The target is a bacterial DUF488 family protein: MRIKRAYDPASPSDGYRILIDRLWPRGITKENLQADNWLKEVAPSTGLRKEFHSEKIDWQSFRKKYEAELQGPSAAAFEELKKLVKQHATVTLLFASKSEEQNHALILQKLLKG

The starting antibody Fv, with heavy (H:) and light (L:) chains each numbered sequentially: VH: QVQLQESGPGLVKPSETLSLTCTVSGFISNMVYWHWVRQAPGKGLEWLGVIGADGDTEYNTPFTSRLTISVDTSKNQFSLKLSSVTAADTAVYYCAREYQGTYDHWGQGTLVTVSS VL: EIVLTQSPDFQSVTPKEKVTITCRASQSVFNILHWYQQKPDQSPKLLIKHATTLNSGIPSRFSGSGSGTDFTLTINSLEAEDAATYYCQQVGGGLDTFGQGTKLEIK

Backbone model:
Amino acid sequence: MRIKRAYDPASPSDGYRILIDRLWPRGITKENLQADNWLKEVAPSTGLRKEFHSEKIDWQSFRKKYEAELQGPSAAAFEELKKLVKQHATVTLLFASKSEEQNHALILQKLLKG
Amino acid sequence: QVQLQESGPGLVKPSETLSLTCTVSGFISNMVYWHWVRQAPGKGLEWLGVIGADGDTEYNTPFTSRLTISVDTSKNQFSLKLSSVTAADTAVYYCAREYQGTYDHWGQGTLVTVSS
Amino acid sequence: EIVLTQSPDFQSVTPKEKVTITCRASQSVFNILHWYQQKPDQSPKLLIKHATTLNSGIPSRFSGSGSGTDFTLTINSLEAEDAATYYCQQVGGGLDTFGQGTKLEIK
């Protein structure tokens, strides 16, 4: 299972492409994004994302809270993501964030390996 | 058909807060973003800021301390408040919808004059 | 911040001439650059979206080209109604920005 910025060119090697952001990535057309699915409910809650971006919490706290959301309010969306990952030979998670080290796609990728 | 309409007072006193509302005839969704843009008389277009359906905002640097953009999804409205205005804030104010990276609909604009 | 610099600021043109307006971005905006026409007392009108795509209802004499940092709006065979101010715009490269504008007048 792969992760890729929504702004990077789509490739046939991406397989099934899933947008995992709550909002549409700014600036990109539907034609260029080529998402096969949009699982906006699997994204971190708006409140949690705002806490992290305002620096009220650090990355480790964000990760812990996001993982808890995936076991609670976002559990149904996370189960749907697991189902899609099993149904397709290759899945690529699409995200807009510029951070290569601190984004929720990495958390999802880790959880789906285990 | 999406339509946008600015409304609010045309005259605001210096040091007070400029307040405008944009009424949208379409729906607010995670696919769209809402903008305020202004144009001082005889000047170019100046981007003020953006709000998404989740209420998250981004403001142009000179306005970060004075500008508030908000959305009321129950009324299909988003609003602008600009505090501590001066004559330099006299402008035509536009609201606009962004869809897939393009401002595809604009309001007609409303002139706000800051004068004692 | 991404600065968009238009050239020229002003041009006096003759009907039926080909007119070229340039927009240079301080950083790559890929193809997320748009062109607008604005006449006095009107809101901006979208002409070209994503550098090259003609917006619905816009005459085919308008075209756009470029990518990355260097962009061009072309008006092939100018008409009197094309007298206006033209703006380029980038979206989503941080803060959204407009070029300073190019005013076209008819001789």
């Amino acid at each position: 299972m792969r992760i890729k910025r929504a702004y990077d060119p789509a490739s046939p090697s991406d397989g099934y492409r899933i947008l995992i952001d709550r909002l549409w990535p700014r600036g990109i057309t539907k034609e260029n994004l080529q998402a096969d699915n949009w699982l906006k409910e699997v994204a971190p809650s708006t409140g949690l994302r705002k806490e992290f971006h305002s620096e009220k919490i650090d990355w480790q706290s964000f990760r812990k809270k996001y993982e808890a959301e995936l076991q609670g309010p976002s559990a149904a969306a996370f189960e749907e993501l697991k189902k899609l990952v099993k149904q397709h030979a290759t899945v690529t998670l699409l995200f807009a964030s510029k951070s290569e080290e601190q984004n929720h796609a990495l958390i999802l990728q880790k959880l789906l390996k285990g | 058909q999406v339509q946008l309409q600015e409304s609010g007072p045309g005259l605001v006193k210096p040091s007070e807060t400029l307040s405008l509302t944009c009424t949208v005839s379409g729906f607010i969704s995670n696919m769209v973003y809402w903008h305020w843009v202004r144009q001082a008389p005889g000047k170019g277009l100046e981007w003020l800021g953006v709000i998404g359906a989740d209420g998250d905002t981004e403001y142009n640097t000179p306005f970060t301390s004075r500008l508030t953009i908000s959305v009321d999804t129950s009324k299909n409205q988003f609003s602008l408040k600009l505090s501590s205005v001066t004559a330099a804030d006299t402008a035509v104010y536009y609201c606009a919808r962004e869809y897939q990276g393009t401002y595809d609909h604009w309001g007609q604009g409303t002139l706000v004059t800051v004068s004692s | 911040e991404i600065v968009l610099t238009q050239s020229p600021d002003f041009q006096s043109v003759t009907p039926k001439e080909k007119v070229t307006i340039t927009c240079r971005a301080s950083q790559s905006v890929f193809n997320i650059l748009h062109w607008y026409q604005q006449k006095p007392d009107q809101s901006p009108k979208l002409l070209i979206k994503h550098a090259t795509t003609l917006n619905s209802g816009i005459p085919s004499r308008f075209s756009g080209s470029g990518s990355g940092t260097d962009f061009t709006l072309t008006i092939n065979s100018l008409e009197a109604e094309d007298a206006a101010t033209y703006y380029c715009q980038q979206v989503g490269g941080g803060l959204d920005t407009f070029g300073q504008g190019t005013k076209l007048e008819i001789k």

Every structure and binding change described here came from computational prediction, not from measurement.

## Mutant 1

Changing H:glycine 55 to serine and L:isoleucine 32 to leucine was predicted to be severely damaging. H:Gly55 had grazed target Lys50, while L:Ile32 had rested against target Gly27. The mutant could not be placed reliably on the target, so the cause remained unclear.

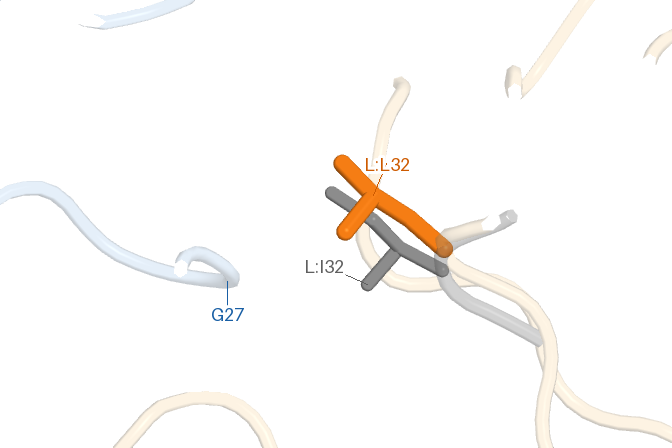
L:isoleucine 32 (gray) to leucine (orange), with target Gly27 in blue. Throughout, dashed lines are the polar contacts of just the one model drawn; the text counts only contacts that most of the models share.

## Mutant 2

H:tyrosine 33 to alanine, with H:aspartate 56 to glutamate, was predicted to be highly damaging. The tyrosine had lain against target Leu23 and Arg26 and hydrogen-bonded to the Trp24 backbone; the aspartate had formed a salt bridge with target Arg49. No dependable structure emerged, though alanine could supply neither the ring nor its hydroxyl.

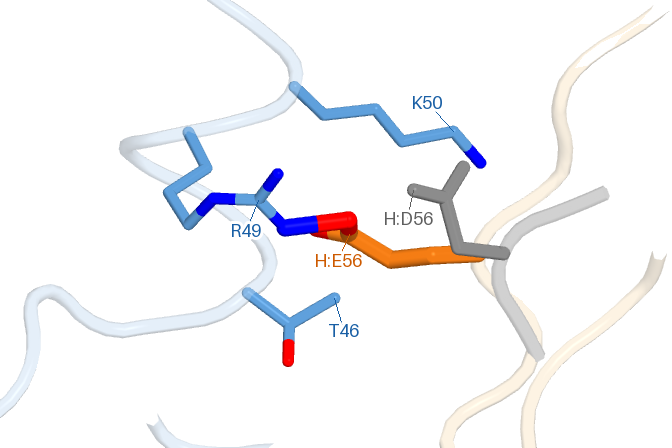
H:aspartate 56 to glutamate, with target Thr46, Arg49 and Lys50.

## Mutant 3

Mutating H:asparagine 30 to glycine was predicted to be very damaging. This CDR-H1 residue had hydrogen-bonded to the target backbone at Arg22 and Trp24 while nestling against Leu23 and Trp38. The mutant's placement was uncertain, but removing the side chain plausibly cost an anchor and loosened the loop.

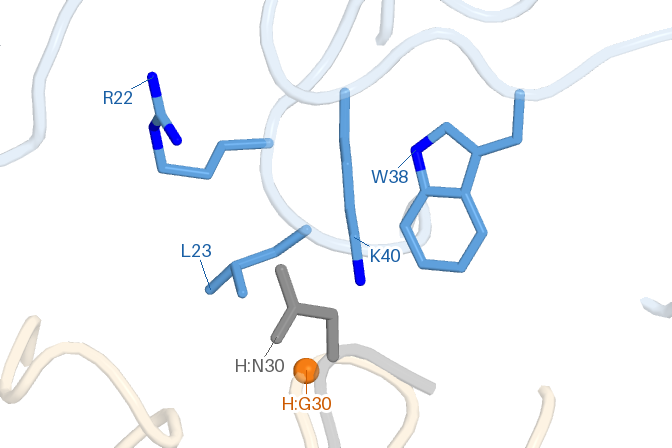
H:asparagine 30 to glycine, among target Arg22, Leu23, Trp38 and Lys40.

## Mutant 4

L:phenylalanine 30 to arginine was predicted to be advantageous and entered the working design. The phenylalanine had made no stable target contact, and the arginine sat near target Arg5, another positive charge. These contacts did not explain the gain.

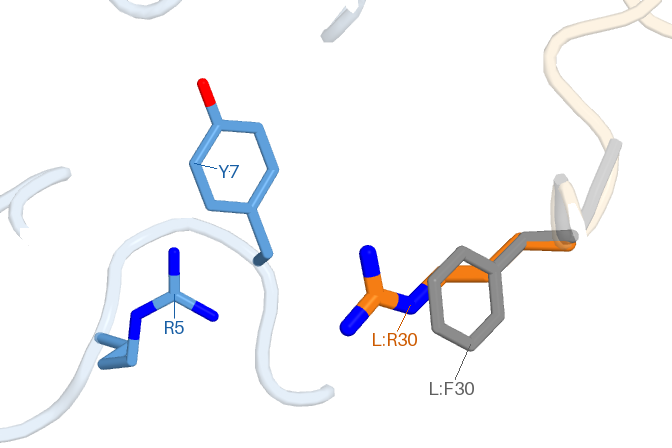
L:phenylalanine 30 to arginine, near target Arg5 and Tyr7.

## Mutant 5

Together, H:aspartate 56 to glutamate and L:isoleucine 32 to phenylalanine were predicted to be damaging. H:Glu56 kept the salt bridge to target Arg49. L:Phe32 met target Tyr7 instead of Gly27, and L:His50 lost contact with target Thr29, suggesting that the light chain sat differently.

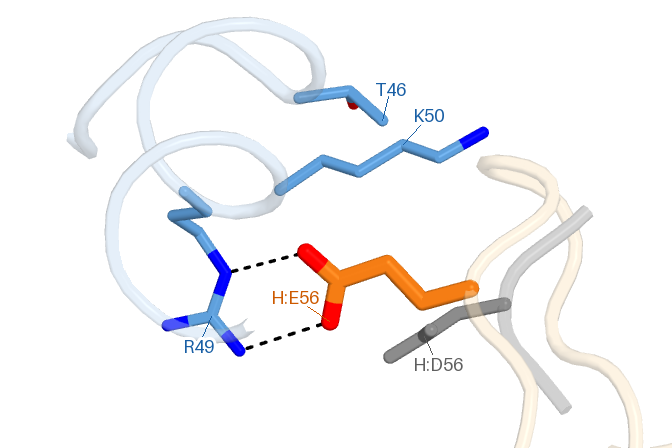
H:aspartate 56 to glutamate, beside target Thr46, Arg49 and Lys50.

## Mutant 6

Pairing H:aspartate 56 to glutamate with L:histidine 50 to tryptophan was also predicted to be damaging. The bridge to target Arg49 survived. L:Trp50 touched target Gly27 and Thr29 but lacked histidine's hydrogen bond to the Gly27 backbone. L:Ile32 lost its own contact with that glycine, perhaps crowded by the larger ring.

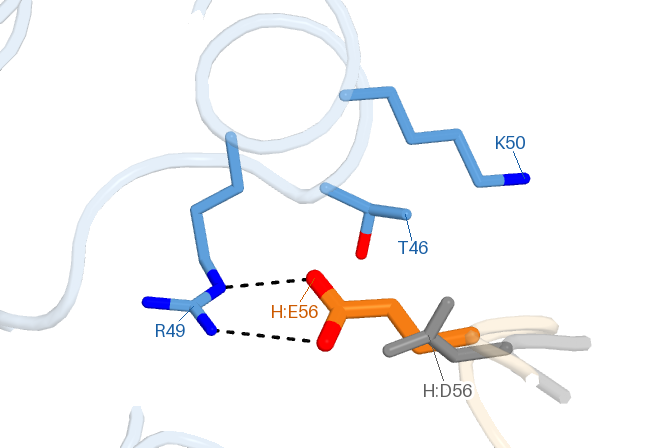
Target Thr46, Arg49 and Lys50 around H:aspartate 56 to glutamate.

## Mutant 7

Alone, H:aspartate 56 to glutamate was predicted to be tolerated, with essentially no change, and was not kept. Either acid reached target Arg49. The previous two setbacks therefore probably involved their light-chain mutations.

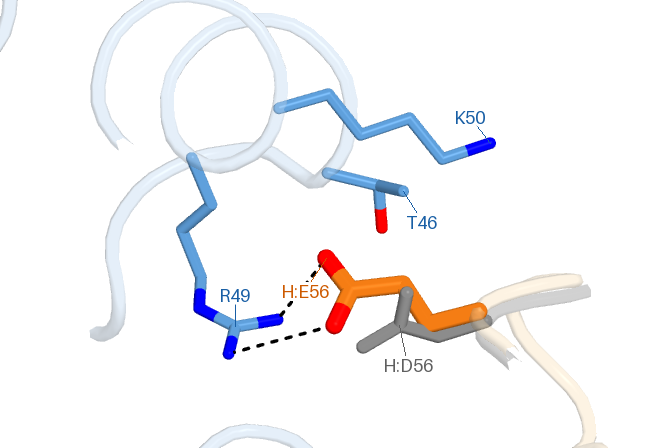
H:aspartate 56 to glutamate, alongside target Thr46, Arg49 and Lys50.

## Mutant 8

H:glutamate 98 to glutamine plus L:isoleucine 32 to leucine was predicted to be damaging. Neutral H:Gln98 still touched target Arg26 but could not form glutamate's salt bridge, and L:Leu32 only skimmed target Gly27 and Asn32. New contacts, including a bridge from H:Glu58 to target Arg26, apparently did not compensate.

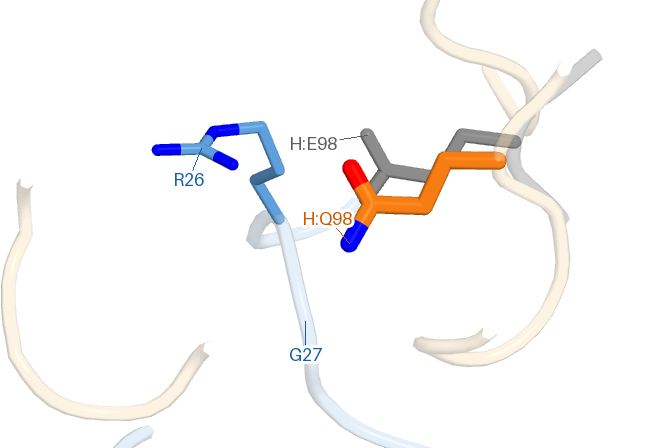
H:glutamate 98 to glutamine, with target Arg26 and Gly27.

## Mutant 9

Changing H:glycine 55 to arginine and H:glycine 101 to tyrosine was predicted to be severely damaging. H:Gly55 had bordered target Lys50, and H:Gly101 target Gly27 and Ile28. Charge repulsion and crowding were both plausible, but there was no trustworthy complex to inspect.

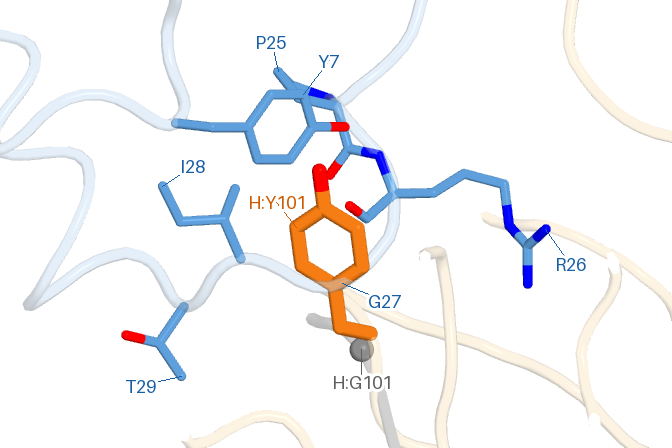
H:glycine 101 to tyrosine, overlaid on the working design's pose, with target Tyr7 and Pro25 through Thr29.

## Mutant 10

The combination of L:isoleucine 32 to phenylalanine and L:glycine 92 to tryptophan was predicted to be advantageous, and both were kept. L:Gly92 had merely brushed target Arg26. Now both new rings pressed against target Tyr7, and L:Phe32 retained the contact with target Gly27. Given mutant 5, the phenylalanine may have needed its aromatic partner, although neither mutation was tested alone.

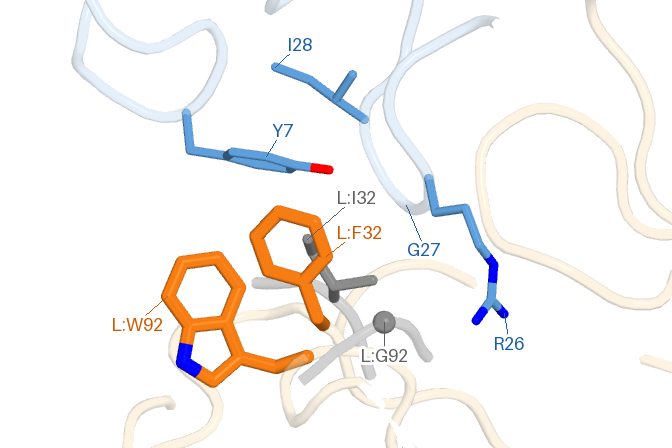
L:isoleucine 32 to phenylalanine and L:glycine 92 to tryptophan, with target Tyr7 and Arg26 through Ile28.

## Mutant 11

H:alanine 53 to valine and H:glutamine 100 to glutamate were jointly predicted to be advantageous and joined the working design. Valine, like alanine, scarcely reached target Leu23. H:Glu100 preserved contacts with target Thr29 and Lys30, including a bond to the lysine's backbone, while H:Tyr99 gained a hydrogen bond to that lysine. The added negative charge may have suited this positive neighbor.

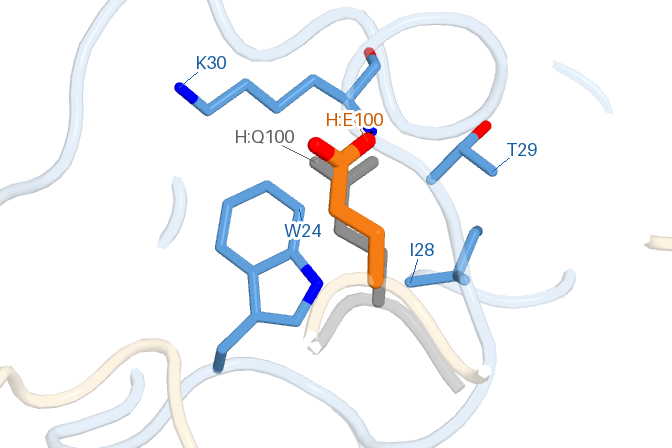
H:glutamine 100 to glutamate, with target Trp24, Ile28, Thr29 and Lys30.

## Mutant 12

Returning H:glutamate 100 to glutamine and L:tryptophan 92 to glycine was predicted to be strongly damaging. The tryptophan's contact with target Tyr7 vanished, and target Lys30 lost both its packing against H:100 and its bond to H:Tyr99. Either site could have contributed.

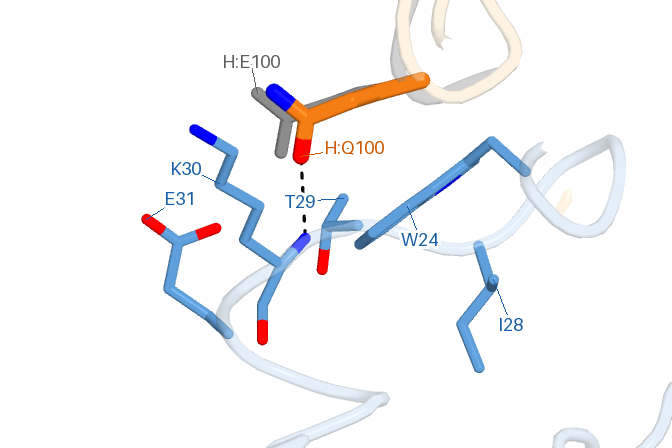
H:glutamate 100 to glutamine, with target Trp24 and Ile28 through Glu31.

## Mutant 13

L:arginine 30 to isoleucine, with L:aspartate 96 to tryptophan, was predicted to be highly damaging. In the working design, L:Arg30 by now hydrogen-bonded to the target Tyr7 backbone, which isoleucine's side chain could not do. L:Trp96 lay against target Arg26 and Gly27, but that arginine lost its salt bridges to both L:Asp96 and H:Glu98. Extra packing seemed a poor substitute for charge pairing.

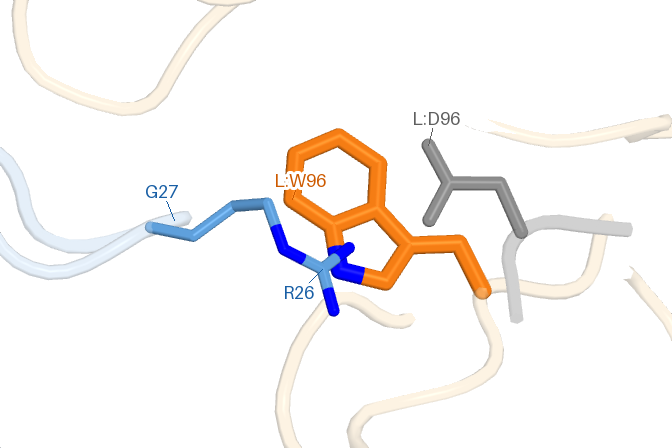
L:aspartate 96 to tryptophan, beside target Arg26 and Gly27.

## Mutant 14

Mutating H:asparagine 30 to isoleucine and H:glutamate 100 to aspartate was predicted to be damaging. H:Ile30 still met target Trp38 and Lys40 but gave up Leu23 and the backbone bonds to Arg22 and Trp24. The shorter H:Asp100 kept its bond to the target Lys30 backbone but no longer packed against that residue.

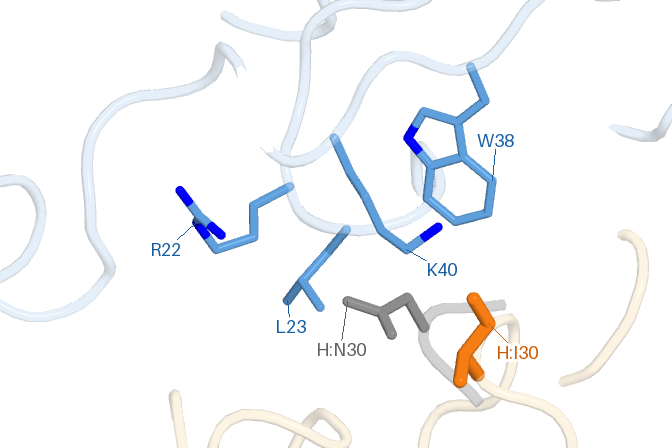
H:asparagine 30 to isoleucine, among target Arg22, Leu23, Trp38 and Lys40.

## Mutant 15

H:histidine 35 to aspartate plus H:glutamate 100 to tyrosine was predicted to be damaging. H:Asp35 turned a marginal contact with target Arg26 into a salt bridge. H:Tyr100 added packing against target Trp24, but target Lys30 lost its hydrogen bonds to H:100 and H:Tyr99, which may have outweighed the gains.

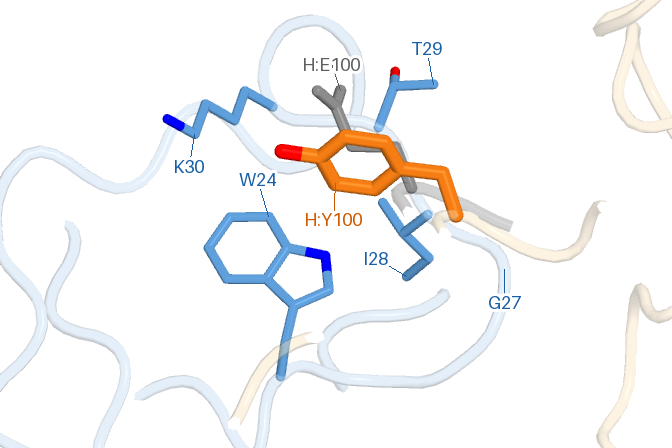
H:glutamate 100 to tyrosine, with target Trp24 and Gly27 through Lys30.

## What the predictions favored

Mutant 11 was the best overall, with predicted binding far better than the start. It carried H:Val53, H:Glu100, L:Arg30, L:Phe32 and L:Trp92: VH: QVQLQESGPGLVKPSETLSLTCTVSGFISNMVYWHWVRQAPGKGLEWLGVIGVDGDTEYNTPFTSRLTISVDTSKNQFSLKLSSVTAADTAVYYCAREYEGTYDHWGQGTLVTVSS VL: EIVLTQSPDFQSVTPKEKVTITCRASQSVRNFLHWYQQKPDQSPKLLIKHATTLNSGIPSRFSGSGSGTDFTLTINSLEAEDAATYYCQQVWGGLDTFGQGTKLEIK

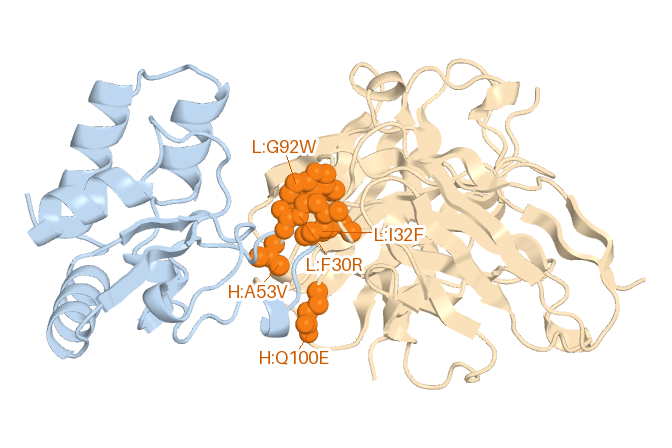
The final complex, with the target pale blue, the binder pale orange and side chains that differ from the start as orange spheres.

The predictions favored a binder that hydrogen-bonded to the target's loop backbone from Arg22 to Lys30, using H:Asn30, H:Tyr33, H:Glu100 and L:His50. They also favored acids facing the target's arginines: H:Glu98 and L:Asp96 at Arg26, and H:Asp54 plus either acid at H:56 at Arg49. Around target Tyr7, the preferred arrangement was the aromatic pair L:Phe32 and L:Trp92, with L:Arg30 reaching the backbone.

The clearest thing to avoid was removing the H:Asn30 side chain. Paired mutations also cautioned, less directly, against shrinking H:Tyr33, enlarging H:Gly55 or H:Gly101, neutralizing the acids around target Arg26, and trading hydrogen bonds for bulk.